Interviewer: What surface does this nanobody cover on its target, a helix-turn-helix transcriptional regulator from Oscillospiraceae?

Designer: It spans several helices and a loop bearing a tryptophan, mixing hydrophobic patches with charged side chains. All structures here are computer models, and the binding effects are predicted from them, not measured.

Interviewer: The target sequence is: MNSNTPQNIGEKIKQRRLELHMSLEDVARQIGVAKSTVYRYETEATRSVGLDKVDALAKALQVSPGYLMGWEEKESDTYYQLKTTLQELDLSEDDVAFLTSMAQKIARRKREDER

The starting nanobody, numbered sequentially along its chain, is: QVKLEESGGGLVQAGGSLRLSCAASGRTFSTYSMGWFRQTPGKERELVAAIRRSDGRTHYADSVKGRFTISRDNAKSTVYLQMNSLKPEDTAVYYCAAKNGFSYEIYWGPGTQVTVSS

Modelled complex:
């Protein structure tokens, strides 16, 4: 429907870079590649971007790697900040399981309150 | 950390079927959303199918809708990809992937080759 929706990783990189008012050089510096490499990532839709570069691009562009890879839609800045903060806490699998159960309880409580 | 191991790949004729399995080890499989990606040489790794941890909702790439089905069995810590009506264009390395809602880390399996001959 909307032709402005990015369809591939290159379009997502370009659109987000421009939203953040970053130059190609700004992105290149942050991810450790030449400026021309960032340009090629943005313009060659069939070009493979390595997994390590996907992670670096995601950090530079303040989006999830899942968004760049097509797993999920772009998250709000609020969710991005929350997840970035949680990742820095280096939570154990047990901690993650506990937080997951609490989020599920919150969601169930909210549905019950809407009655 | 979760460790993922795919199986079930191989050579199949066009129109055929394969079922991929991905066994997860780790104590919290149920907290992960699971997905299948595929990759051909020179192209980016692309999402094929995903199943959300919270409610089991599924999501498919347009190119596989109606032909592929993702499912999960939490008791066996396993996710499946049933692939029917296979086409030569489905030839790729298929990767199992897992993520949780509290970090951006994506955990990947080593991949399994699927080859669809005409």

Each candidate is compared with the best design so far, the parent sequence. We begin with histidine 59 to threonine in CDR2, plus tyrosine 104 to methionine and isoleucine 106 to tryptophan in CDR3. His59 grazes target Gly70, Tyr104 lies against target Ser64, Pro65, Glu75, Tyr80 and Lys83, and Ile106 rests on target Pro65 and Trp71. These changes would impair recognition. True?

Designer: True, predicted recognition is severely impaired. No reliable binding arrangement emerges, and the three changes cannot be separated here.

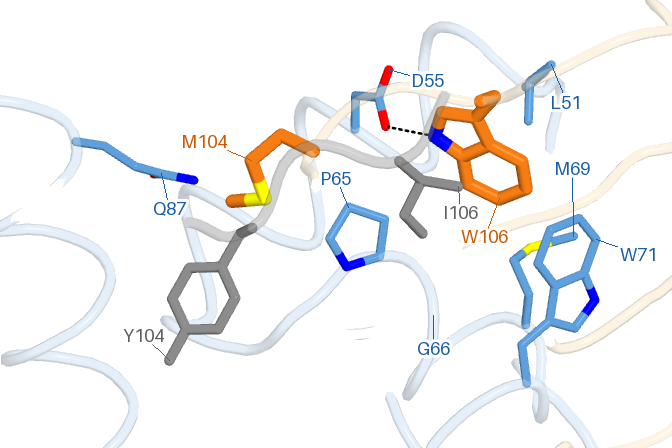
Tyrosine 104 to methionine and isoleucine 106 to tryptophan near target Pro65, Trp71 and Gln87, with old side chains gray, new ones orange and target residues blue. These views use one predicted model apiece and draw its polar contacts as dashes; the text follows the consensus of the predictions, so the two can differ.

Interviewer: In CDR3, take lysine 99 to leucine, asparagine 100 to glycine and phenylalanine 102 to leucine. Lys99 touches target Trp71 and forms a salt bridge with Glu72, Asn100 has no stable partner, and Phe102 meets target Leu86, Val96, Leu99 and Thr100. Better, worse or the same?

Designer: About the same in predicted binding, so the parent sequence stays. The leucines preserve most of the hydrophobic packing, and binder Met34 gains a backbone hydrogen bond to target Trp71. The salt bridge appears dispensable in this combination.

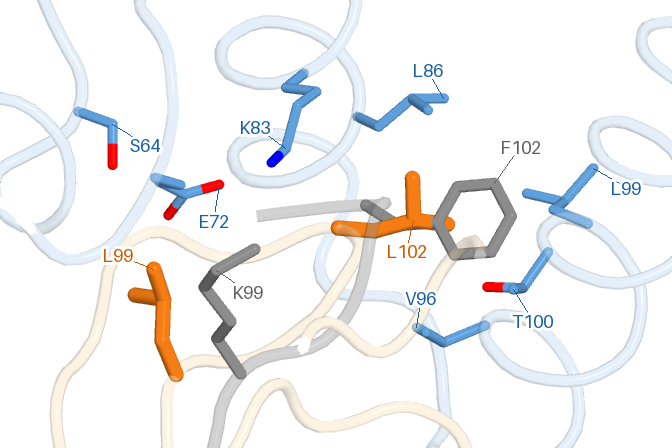
Lysine 99 to leucine and phenylalanine 102 to leucine, with target Glu72, Leu86 and Val96.

Interviewer: Would isoleucine 106 to tryptophan alone, against target Pro65 and Trp71, make it bind any differently?

Designer: Yes, far more weakly by prediction, with no dependable placement. The large indole probably cannot fit where isoleucine does, which could suffice to explain the first candidate.

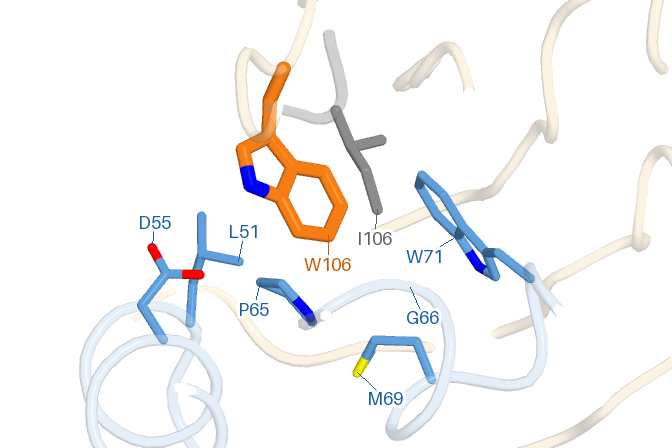
Isoleucine 106 to tryptophan, with target Pro65, Met69 and Trp71.

Interviewer: Lysine 99 to tyrosine with tyrosine 104 to leucine replaces both the partner of target Glu72 and the ring beside target Pro65 and Tyr80. Keep or toss?

Designer: Toss; predicted binding worsens. The nanobody shifts, and Tyr99 hydrogen-bonds to target Gly66 and Glu72, but Leu104 touches only target Gln87. Losing the ring's broad packing may outweigh those gains.

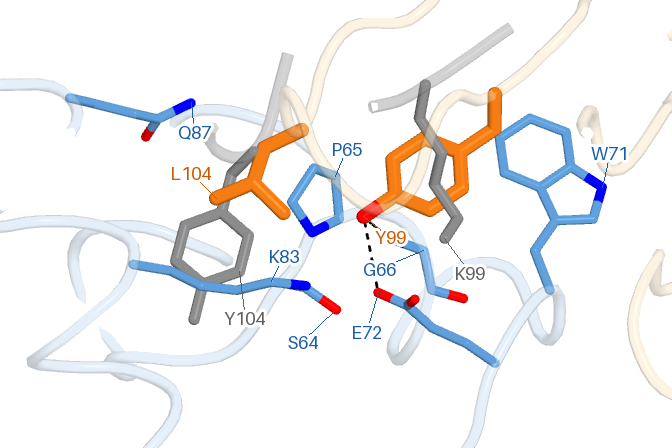
Lysine 99 to tyrosine and tyrosine 104 to leucine, with target Gly66, Glu72 and Gln87.

Interviewer: Arg27 in CDR1 forms a salt bridge with target Asp94. How would arginine 27 to glycine change engagement?

Designer: It leaves predicted engagement essentially unchanged, and we retain the parent sequence. Glycine makes no lasting contact, so that bridge probably contributes little.

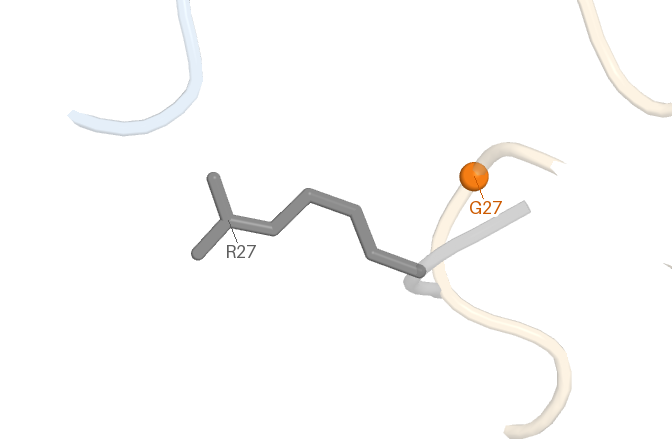
Arginine 27 to glycine, with the old binder overlaid on the new pose and no target residue near enough to draw.

Interviewer: Consider glycine 26 to glutamine, threonine 28 to aspartate and isoleucine 106 to serine. Gly26 has no regular contact, Thr28 leans on target Glu93, and Ile106 sits on target Pro65 and Trp71. Gain, loss or neutral?

Designer: A large predicted loss, without a credible complex. Serine would remove hydrophobic packing, and aspartate could repel target Glu93, but neither effect is isolated.

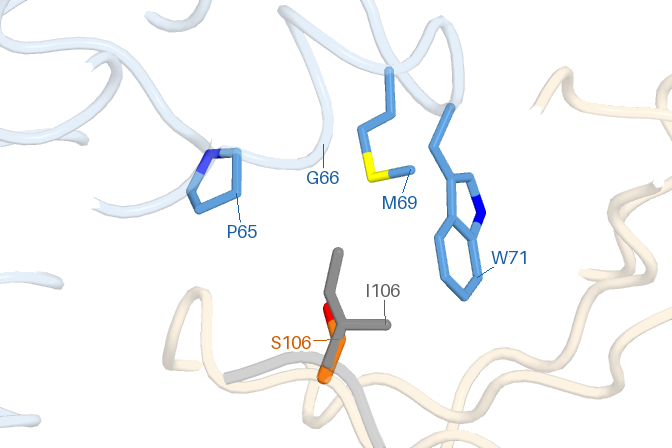
Isoleucine 106 to serine, overlaid on the parent pose, with target Pro65 and Trp71.

Interviewer: Phenylalanine 102 to methionine and tyrosine 104 to arginine replace the rings against target Leu86 and Pro65, respectively. Recognition would suffer. True?

Designer: True, it is predicted to suffer badly, and the nanobody finds no convincing position. Arginine near target Lys83 is a plausible culprit, though methionine may contribute.

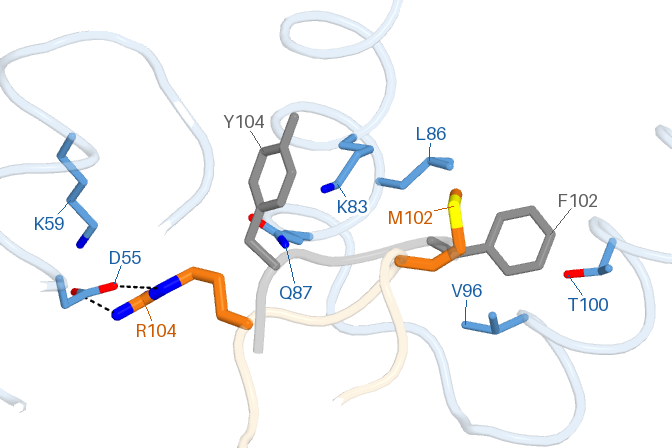
Phenylalanine 102 to methionine and tyrosine 104 to arginine, with target Lys83, Leu86 and Val96.

Interviewer: Now threonine 31 to leucine, serine 103 to threonine and glutamate 105 to arginine. Thr31 in CDR1 lacks a steady partner, Ser103 touches target Gln87, and Glu105 only skims it. Is this better, worse or the same?

Designer: Better in predicted binding, and all three enter the parent sequence. Leu31 reaches target Val96 and Ala97, while Thr103 and Arg105 meet Gln87 much as their predecessors do. Binder Gly101 gains a backbone hydrogen bond to target Lys83. The added hydrophobic packing may help, but the credit belongs to the set.

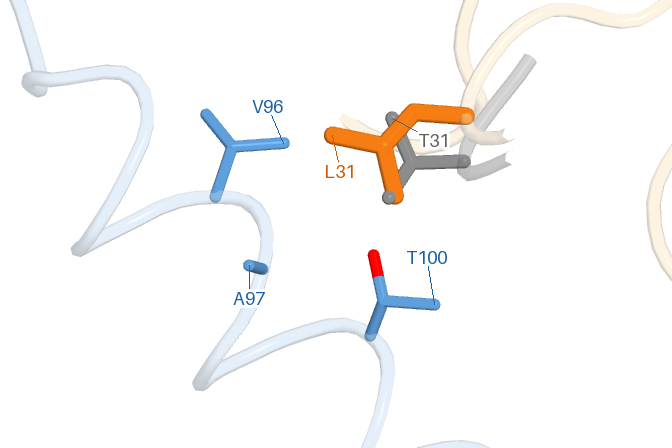
Threonine 31 to leucine, with target Val96, Ala97 and Thr100.

Interviewer: Tyr104 packs against target Ser64, Pro65, Tyr80 and Lys83, and hydrogen-bonds to Glu75. Would tyrosine 104 to phenylalanine bind any differently?

Designer: Yes, more strongly in the prediction, so it is carried forward. The Glu75 bond disappears, but the ring keeps its packing and adds target Thr84 and Gln87. This site seems to value the aromatic ring more than the hydroxyl.

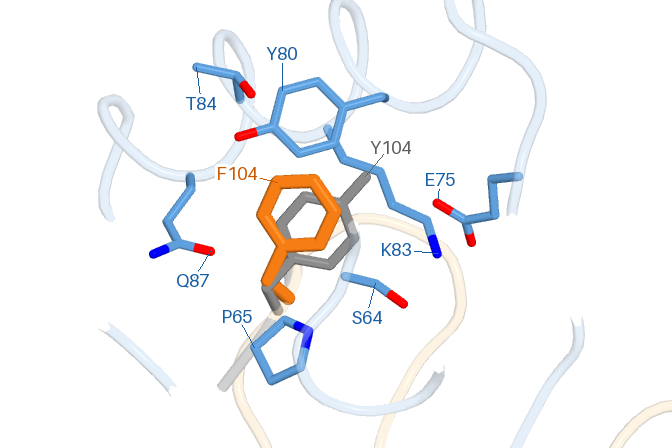
Tyrosine 104 to phenylalanine, with target Pro65, Glu75, Tyr80 and Thr84.

Interviewer: Tyr32 in CDR1 just brushes target Glu93. Tyrosine 32 to isoleucine: keep or toss?

Designer: Toss; binding is expected to weaken. Ile32 hardly reaches target Thr100, binder Leu31 leaves target Val96 and Ala97, and binder Thr28 loses a hydrogen bond to target Glu93. The tyrosine may help position its neighbors.

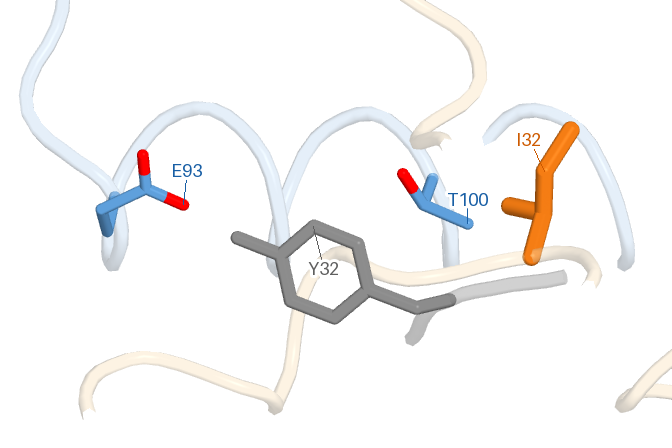
Tyrosine 32 to isoleucine, with target Glu93 and Thr100.

Interviewer: Gly35 makes only slight contact with target Trp71. How would glycine 35 to methionine affect engagement?

Designer: It greatly weakens predicted engagement, leaving no trustworthy arrangement. Glycine's lack of a side chain probably makes room for the target's tryptophan.

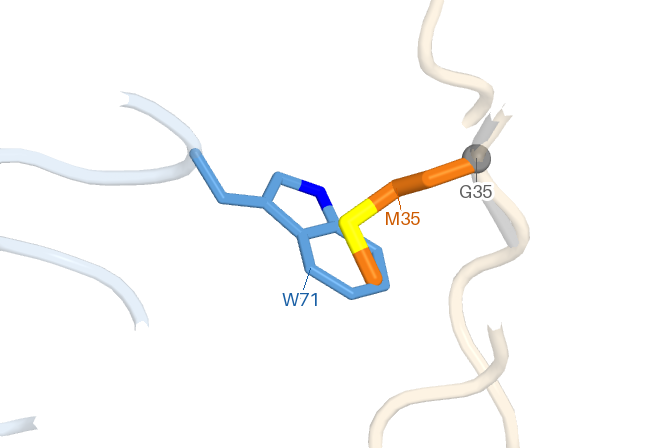
Glycine 35 to methionine, overlaid on the parent pose, beside target Trp71.

Interviewer: Asn100 now rests against target Val96. Would you label asparagine 100 to tyrosine a gain, a loss or neutral?

Designer: A predicted loss. Tyr100 touches target Val96 and Glu93 and hydrogen-bonds to the Glu93 backbone, but binder Leu31 loses Val96. The ring may be competing with a useful neighbor.

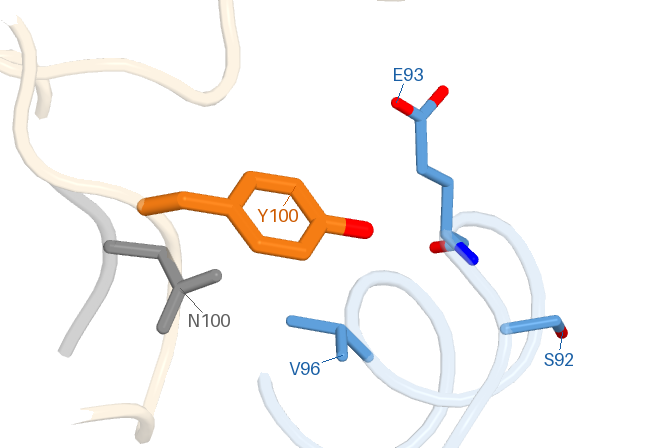
Asparagine 100 to tyrosine, with target Ser92, Glu93 and Val96.

Interviewer: Take serine 33 to threonine with lysine 99 to glutamate. Ser33 grazes target Trp71, while Lys99 lies on it and pairs with target Glu72. Recognition would be impaired. True?

Designer: True, and heavily so in the prediction. Thr33 hydrogen-bonds to target Glu72, and Glu99 to target Gly66 and Trp71, but the nanobody shifts and its CDR1 loses contacts with target Glu93 and Val96. Placing a negative charge near Glu72 may be responsible.

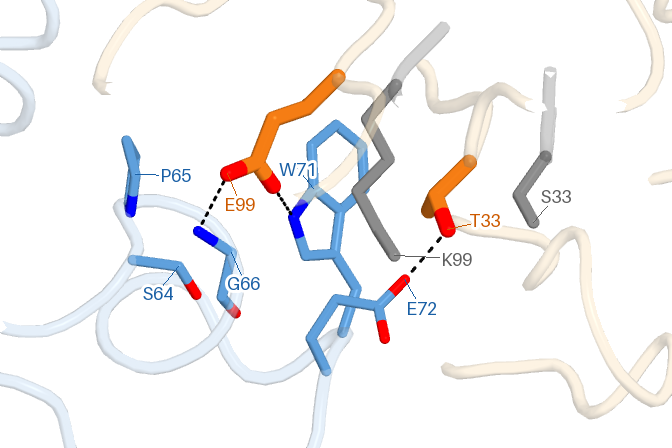
Serine 33 to threonine and lysine 99 to glutamate, with target Gly66, Trp71 and Glu72.

Interviewer: Gly26 now sits at the edge of contact with target Glu93. Is glycine 26 to serine better, worse or the same?

Designer: Much the same by prediction, so glycine stays. Serine hydrogen-bonds to target Glu93, perhaps merely replacing a bond to water.

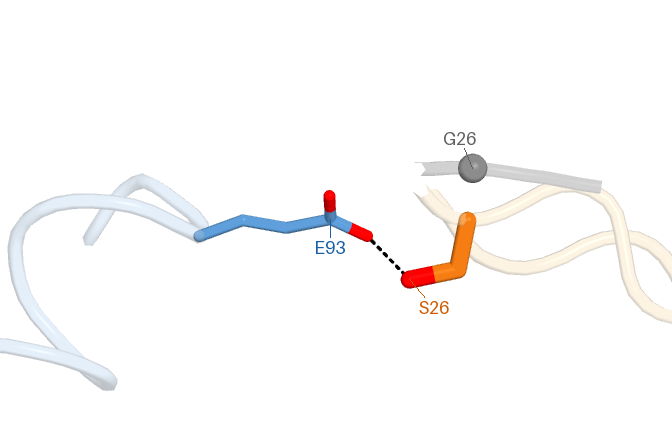
Glycine 26 to serine, beside target Glu93.

Interviewer: Lys99 meets target Trp71 and Glu72, and Phe104 lies among target Pro65, Tyr80 and Lys83. Would lysine 99 to asparagine with phenylalanine 104 to tyrosine alter binding?

Designer: Yes, modelled binding is much weaker. Asn99 touches target Pro65 and Trp71 without a salt bridge, the nanobody moves, and Tyr104 ends up by target Ala58, Lys59 and Tyr80. Since tyrosine occupies the original site in earlier designs, the short, polar asparagine may be driving the move.

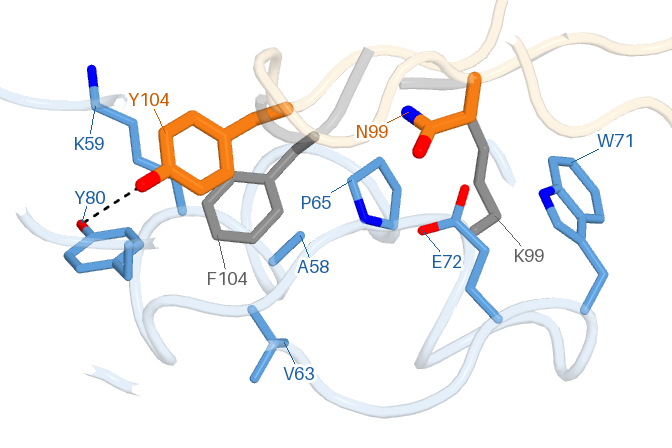
Lysine 99 to asparagine and phenylalanine 104 to tyrosine, with the old binder overlaid on the new pose, near target Lys59, Trp71 and Tyr80.

Interviewer: Arg27 now makes a backbone hydrogen bond with target Glu93, and Phe102 contacts target Leu86, Val96, Leu99 and Thr100. Arginine 27 to leucine with phenylalanine 102 to tyrosine: keep or toss?

Designer: Keep; predicted binding improves, and both join the parent sequence. Leu27 scarcely reaches target Glu93, and Tyr102 retains just Leu86 and Val96. Binder Thr28 and Tyr32 gain contacts with target Glu93, so CDR1 may sit better, but the contacts do not clearly explain the gain.

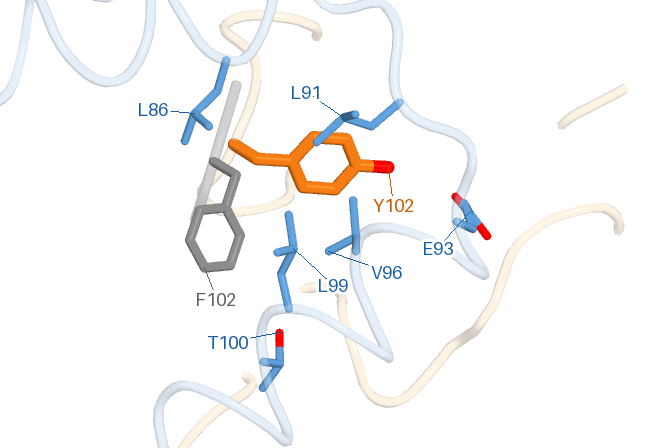
Phenylalanine 102 to tyrosine, with target Leu86, Glu93 and Val96.

Interviewer: How would lysine 99 to isoleucine with phenylalanine 104 to threonine change engagement? Lys99 still meets target Trp71 and Glu72, and Phe104 spans target Ser64, Pro65, Tyr80, Lys83 and Thr84.

Designer: It sharply weakens predicted engagement. Ile99 keeps only Trp71, while Thr104 hydrogen-bonds to target Gln87 but packs against just Pro65 and Lys83. With leucine tolerated at 99 earlier, the missing ring is the likelier cause.

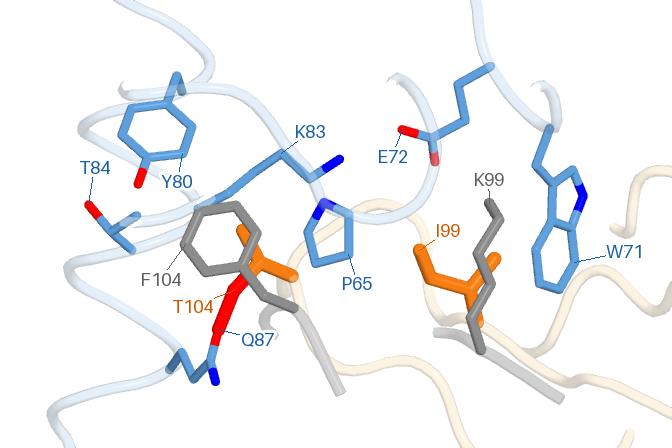
Lysine 99 to isoleucine and phenylalanine 104 to threonine, with target Pro65, Trp71 and Lys83.

Interviewer: Which design comes out best overall?

Designer: The one carrying Leu27, Leu31, Tyr102, Thr103, Phe104 and Arg105. Its predicted binding is far better than the starting nanobody's, with moderate confidence in the interface.

Its sequence is: QVKLEESGGGLVQAGGSLRLSCAASGLTFSLYSMGWFRQTPGKERELVAAIRRSDGRTHYADSVKGRFTISRDNAKSTVYLQMNSLKPEDTAVYYCAAKNGYTFRIYWGPGTQVTVSS

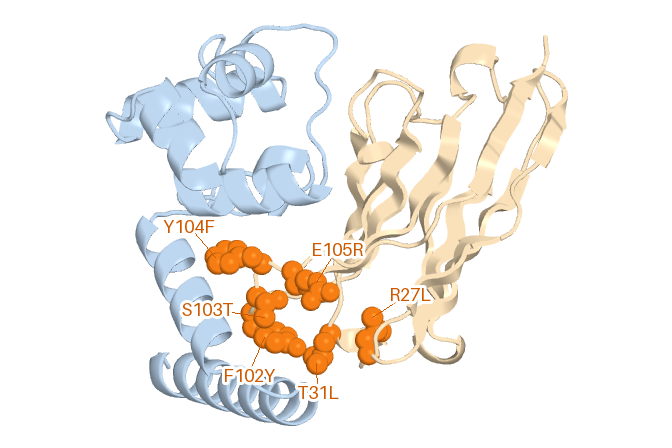
The final complex, with the target pale blue, the binder pale orange and changed side chains as orange spheres.

Interviewer: What does this target want from a binder?

Designer: The predictions favor hydrophobic packing around target Met69 and Trp71, supplied by binder Phe37, Ala50, Ala97, Ile106 and Trp108, with Gly35 leaving space. They favor an aromatic ring at binder position 104, preferably phenylalanine, against target Pro65, Tyr80 and Lys83. Lysine suits binder position 99 beside target Trp71 and Glu72, although leucine is tolerated in one combination. The best design also covers target Leu86 and Val96 with Tyr102, adds Leu31 against Val96, and holds target Glu93 with Thr28 and Tyr32.

The predictions argue against extra bulk at binder positions 35, 100 and 106, and against isoleucine at 32. Less certainly, because other changes accompany them, they disfavor glutamate or asparagine at 99 and losing the ring at 104. An extra hydrogen bond counts for little here when existing packing is disturbed.